The target is an SRPBCC domain-containing protein from Galactobacter valiniphilus.

Target sequence: MVSTATCPDQITLSVTLSSTPERVWHALTTGRARWWSNMRFEPHAGAVLHETWVDHAGVTHESSGTVTLADPDRRLGFDWIDDGWEAPLTVEFVLTPATHGTQLFLVESGFSALADGARLHGEHRDGWMEHLGRLERAAAAAA

Starting nanobody sequence: DVQLVESGGGLVQPGGSLRLSCAASESIAGFNFMAWYRQGPGEQRELVAVISSIGYTYYADSVKGRFTISRDNAKNMVYLLMSNLRPEDTAVYYCNRVDEDPWGQGTQVTVSS

Every structure and every effect on binding described here was predicted by computation, not measured.

The first design swapped the binder's Asp99 to Tyr in CDR3 (numbering runs sequentially along each chain) and was computed to be about neutral. Asp99 had rested against target Thr96. Tyr kept that contact, reached target Pro97 and made a backbone hydrogen bond to target Arg74, but binder Val98 lost its backbone bond to target Arg75. The gains and losses may have cancelled, and the starting sequence remained the template, the best design so far.

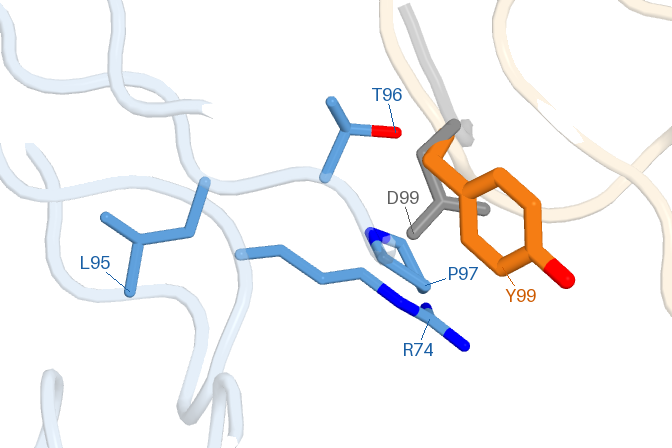
Asp99 to Tyr, with the old side chain in gray, the new one in orange, and target Arg74, Leu95, Thr96 and Pro97 in blue. These views use one predicted model apiece and draw its polar contacts as dashes; only those that persist from model to model count as bonds in the text.

Tyr56 to Phe in CDR2, together with Asp99 to Asn and Asp101 to Glu in CDR3, was computed to be favorable. Asn99 stayed against target Thr96 and added two hydrogen bonds, one from its own backbone to target Arg74 and one to the backbone of target Leu95. Phe56 still lay on target Thr12 but gave up tyrosine's contacts with Ser14, and Glu101 only grazed target Arg74, where Asp had formed a salt bridge. An amide can donate a hydrogen bond to an exposed strand backbone, which makes Asn99 a plausible contributor, though the swaps were not separated. This design became the template.

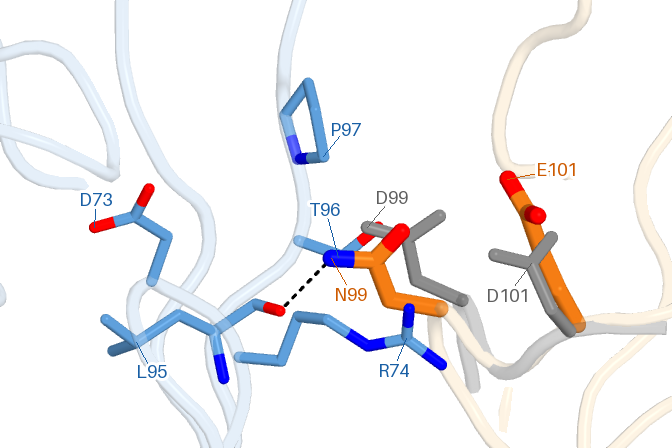
Asp99 to Asn and Asp101 to Glu, near target Arg74, Leu95 and Thr96.

The next design combined Ser52 to Asp, Phe56 to Glu and Arg97 to Tyr, and was computed to be strongly unfavorable. In the template, Ser52 had brushed target Thr12, Phe56 had packed against it, and Arg97 had sat near the like charge of target Arg75. The variant could not be placed reliably on the target, so its contacts were unknown. Trading a packing ring for a carboxylate was one possible cause.

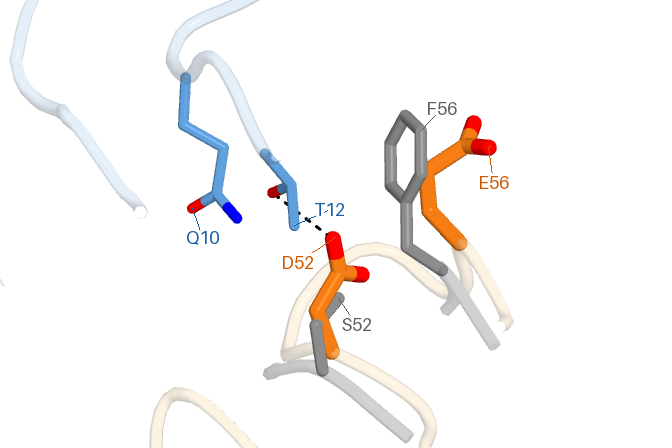
Phe56 to Glu and Ser52 to Asp, beside target Gln10 and Thr12.

On its own, Asn99 to Tyr was computed to be unfavorable. Tyr retained the backbone bond to target Arg74, but it packed against Pro97 instead of Thr96 and lost the bond to the Leu95 backbone. The small amide apparently fitted this stretch of target strand better than a bulky ring, and Asn99 stayed.

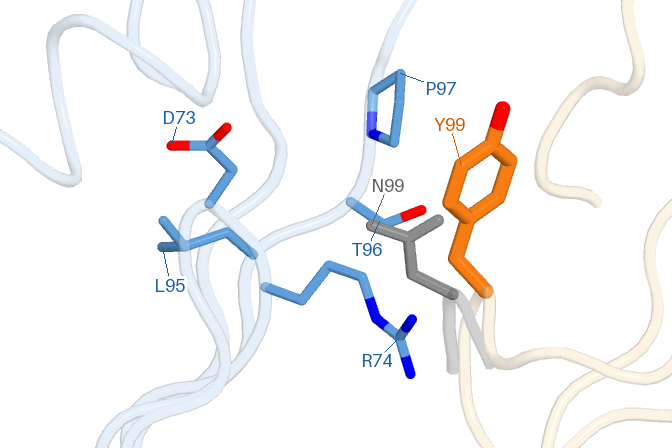
Asn99 to Tyr, with target Arg74, Leu95, Thr96 and Pro97.

Swapping Phe56 to Gly was computed to be strongly unfavorable. The ring had covered target Thr12, and without it no dependable bound structure emerged. Glycine both removes packing surface and loosens the backbone, and either effect could have unsettled CDR2.

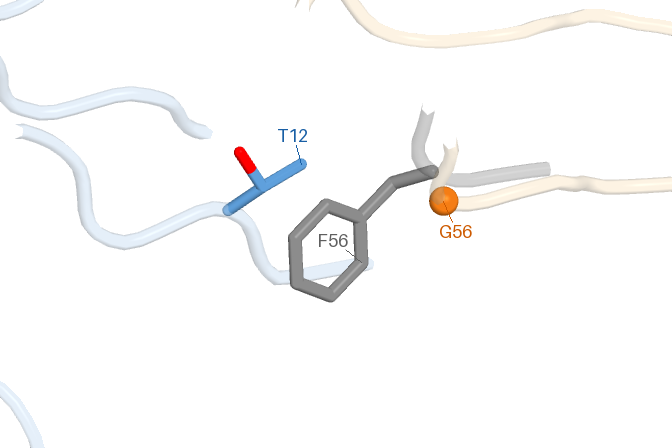
Phe56 to Gly, next to target Thr12.

A design carrying Phe56 to Tyr, Arg97 to Ile and Glu100 to Lys was also computed to be highly unfavorable, and it gave no trustworthy complex. Binder Glu100 had formed salt bridges with target Arg74 and Arg75, despite lying near target Asp71, so a lysine there may have been repelled by the arginines. Tyr56 seemed a weaker suspect because the starting design had accommodated it. The loss of Arg97, beside target Arg75, could not be ruled out.

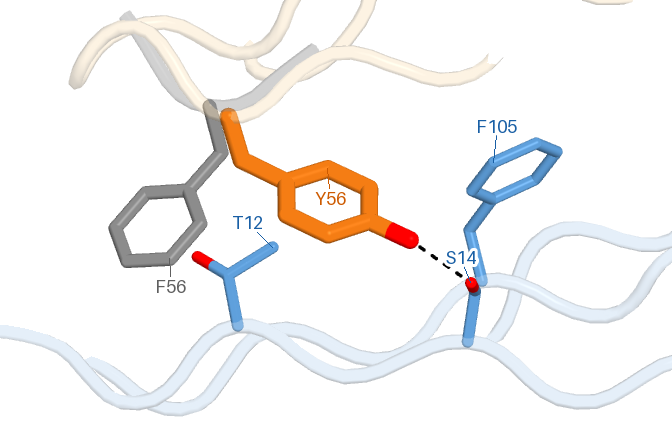
Phe56 to Tyr, with target Thr12, Ser14 and Phe105.

Pairing Ile54 to Leu with Asn99 to His was computed to be unfavorable. Leu54 touched target Gln10 much as Ile had. His99 preserved both of asparagine's hydrogen bonds but leaned on target Arg74 and Arg75 instead of Thr96. Elsewhere, binder Tyr37 lost its hydrogen bond to target Thr96, and binder Val98 lost its backbone bond to target Arg75. The larger ring may have nudged CDR3 out of position, although Leu54 could have shared the blame.

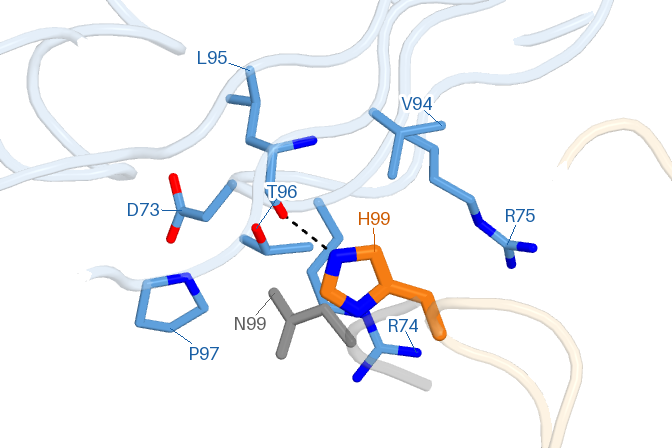
Asn99 to His, among target Arg74, Arg75, Leu95 and Thr96.

Together, Asn32 to Phe in CDR1 and Val98 to Phe and Glu100 to Gln in CDR3 were computed to be strongly unfavorable. Asn32 had hydrogen-bonded to target Glu92 and touched Val107, Val98 had nestled against target Val94 and Thr96, and Glu100 had paired with the two target arginines. No reliable placement was found. The swaps added bulk at two contact sites and removed a complementary charge, any of which might have been costly.

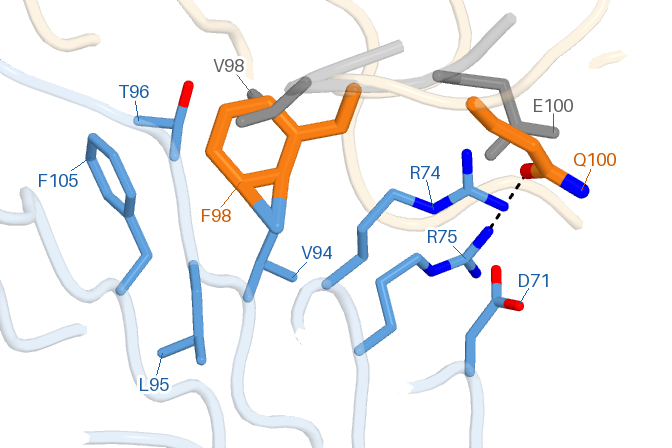
Val98 to Phe and Glu100 to Gln, with target Arg74, Arg75, Val94 and Thr96.

The single CDR1 swap of Phe33 to Ser was computed to be unfavorable by a wide margin. Phe33 had sat among target Thr12, Val94, Phe105 and Val107, a largely nonpolar patch spanning several strands. The variant had no credible bound arrangement, probably because a small polar side chain could not cover that patch.

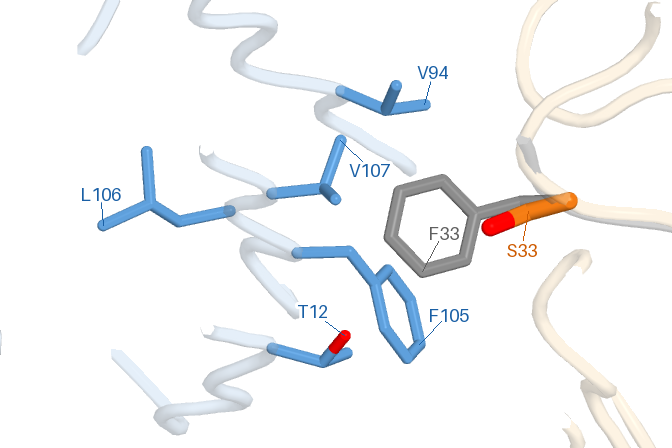
Phe33 to Ser, overlaid on the template's pose, with target Thr12, Val94, Phe105 and Val107.

Asn32 to Lys, Phe56 to Gly and Asn99 to His came next, and the combination was computed to be strongly unfavorable. The original residues had contacted target Glu92, Thr12 and Leu95, respectively, while the new complex was too uncertain to read. Gly56 had already been very damaging alone, so this design said little about Lys32.

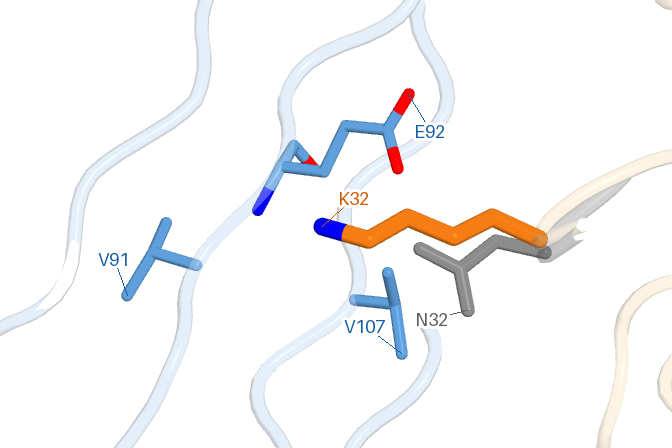
Asn32 to Lys, superimposed on the template's pose, near target Val91, Glu92 and Val107.

In CDR2, Tyr58 to Phe was computed to be favorable. The ring still packed against target Gln103 and Phe105, and the hydrogen bond to Gln103 disappeared with the hydroxyl. The contacts alone did not explain the gain, though that bond may not have repaid the cost of stripping water from the hydroxyl. Phe58 joined the template.

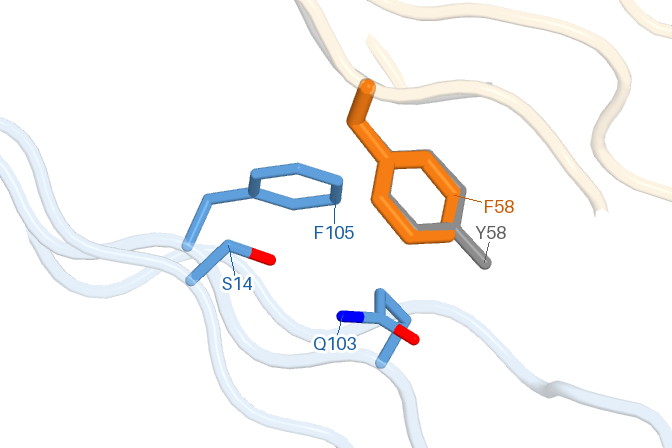
Tyr58 to Phe, beside target Ser14, Gln103 and Phe105.

A design with Ser52 to Asp and Ile54 to Val was computed to be favorable as well. Where Ser52 had hardly reached target Thr12, Asp packed against it and hydrogen-bonded to both Thr12 and Gln10. Val54 maintained the contact with target Gln10. A carboxylate suits these hydroxyl and amide donors, which offered a likely explanation, although neither swap was tested alone. Both entered the template, and the result suggested that Asp52 by itself had not doomed the earlier design containing it.

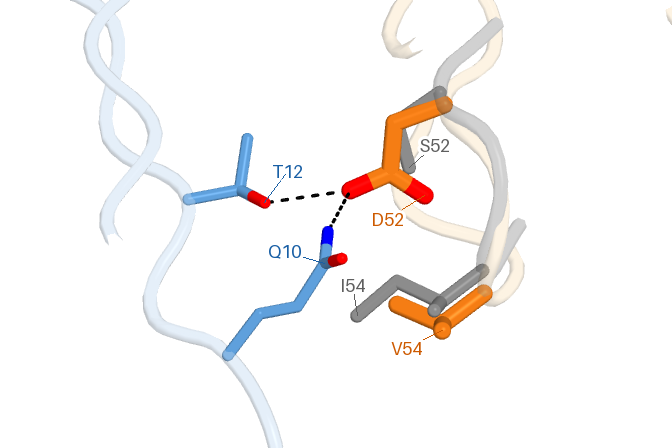
Ser52 to Asp and Ile54 to Val, facing target Gln10 and Thr12.

Changing Val54 to Ser, Phe58 to Ser and Val98 to Ala was computed to be highly unfavorable. Val54 had packed against target Gln10, Phe58 against target Gln103 and Phe105, and Val98 against target Val94 and Thr96. No convincing complex remained, presumably because so much nonpolar surface was removed at once.

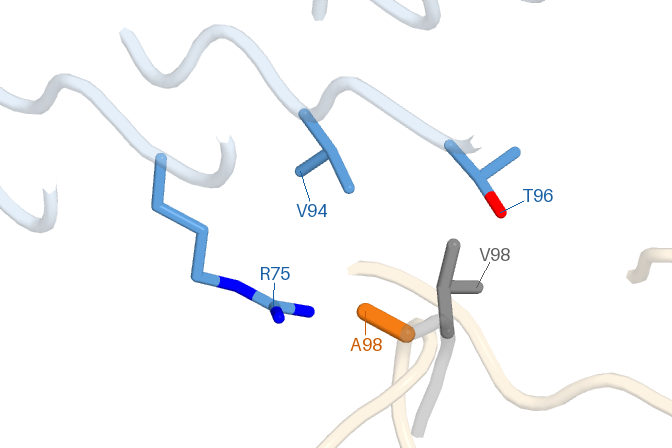
Val98 to Ala, laid over the template's pose, with target Arg75, Val94 and Thr96.

The combination of Phe33 to Tyr, Phe58 to Lys and Asn99 to Gly was computed to be strongly unfavorable. Both phenylalanines had touched target Phe105, and Asn99 had bonded to the target's Leu95 backbone. With no reliable structure, the cause stayed open: it could have been the hydroxyl or charge brought to a nonpolar patch, or the missing amide.

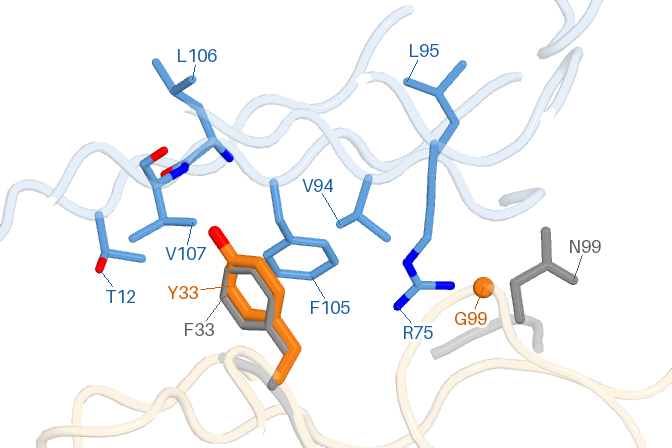
Phe33 to Tyr and Asn99 to Gly, placed on the template's pose, with target Val94, Leu95, Phe105 and Val107.

Asn32 to Leu, with Phe56 to Tyr and Asn99 to Gly, was likewise computed to be very unfavorable, and its position on the target was uncertain. Leu could not have reproduced the hydrogen bond from Asn32 to target Glu92, and Gly99 had no side chain to offer target Leu95 or Thr96. Phe56 by then touched target Phe105 as well as Thr12, so a hydroxyl may also have fitted less easily there.

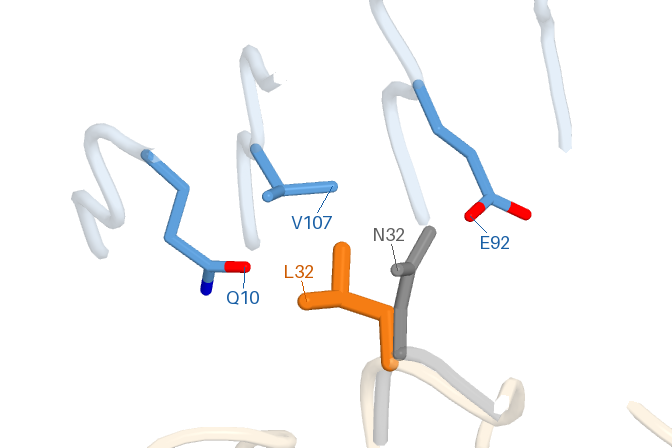
Asn32 to Leu, overlaid on the template's pose, near target Gln10, Glu92 and Val107.

The best design overall carried Ser52 to Asp, Ile54 to Val, Tyr56 to Phe, Tyr58 to Phe, Asp99 to Asn and Asp101 to Glu. Relative to the start it was computed to be strongly favorable, with a confidently predicted interface.

Final sequence: DVQLVESGGGLVQPGGSLRLSCAASESIAGFNFMAWYRQGPGEQRELVAVIDSVGFTFYADSVKGRFTISRDNAKNMVYLLMSNLRPEDTAVYYCNRVNEEPWGQGTQVTVSS

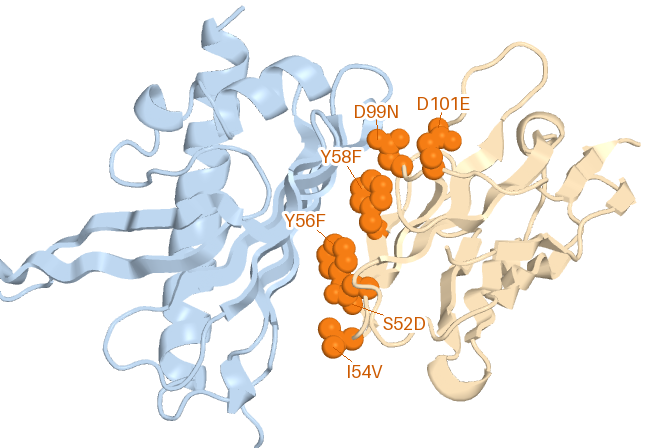
The whole final complex, with the target in pale blue, the binder in pale orange and the side chains that differ from the start as orange spheres.

Overall, the predictions favored a binder that covered the target's strands around Thr12, Val94, Phe105 and Val107 with aromatic rings. Single swaps supported Phe over Ser at binder position 33, over Gly at 56 and over Tyr at 58. Binder Leu47, Val50 and Val98 extended that nonpolar surface.

Around it, the favored designs had matched polar groups: Asn99 along the target's Leu95 backbone, and Asp52, accompanied by Val54, at target Gln10 and Thr12. They also kept Asn32 against target Glu92 and Glu100 against target Arg75, though these two were only ever changed alongside other residues. The predictions argued against shrinking the core rings or putting a bulky ring at position 99 and, less directly, against charges at 56 or 58 and removing the negative charge at 100.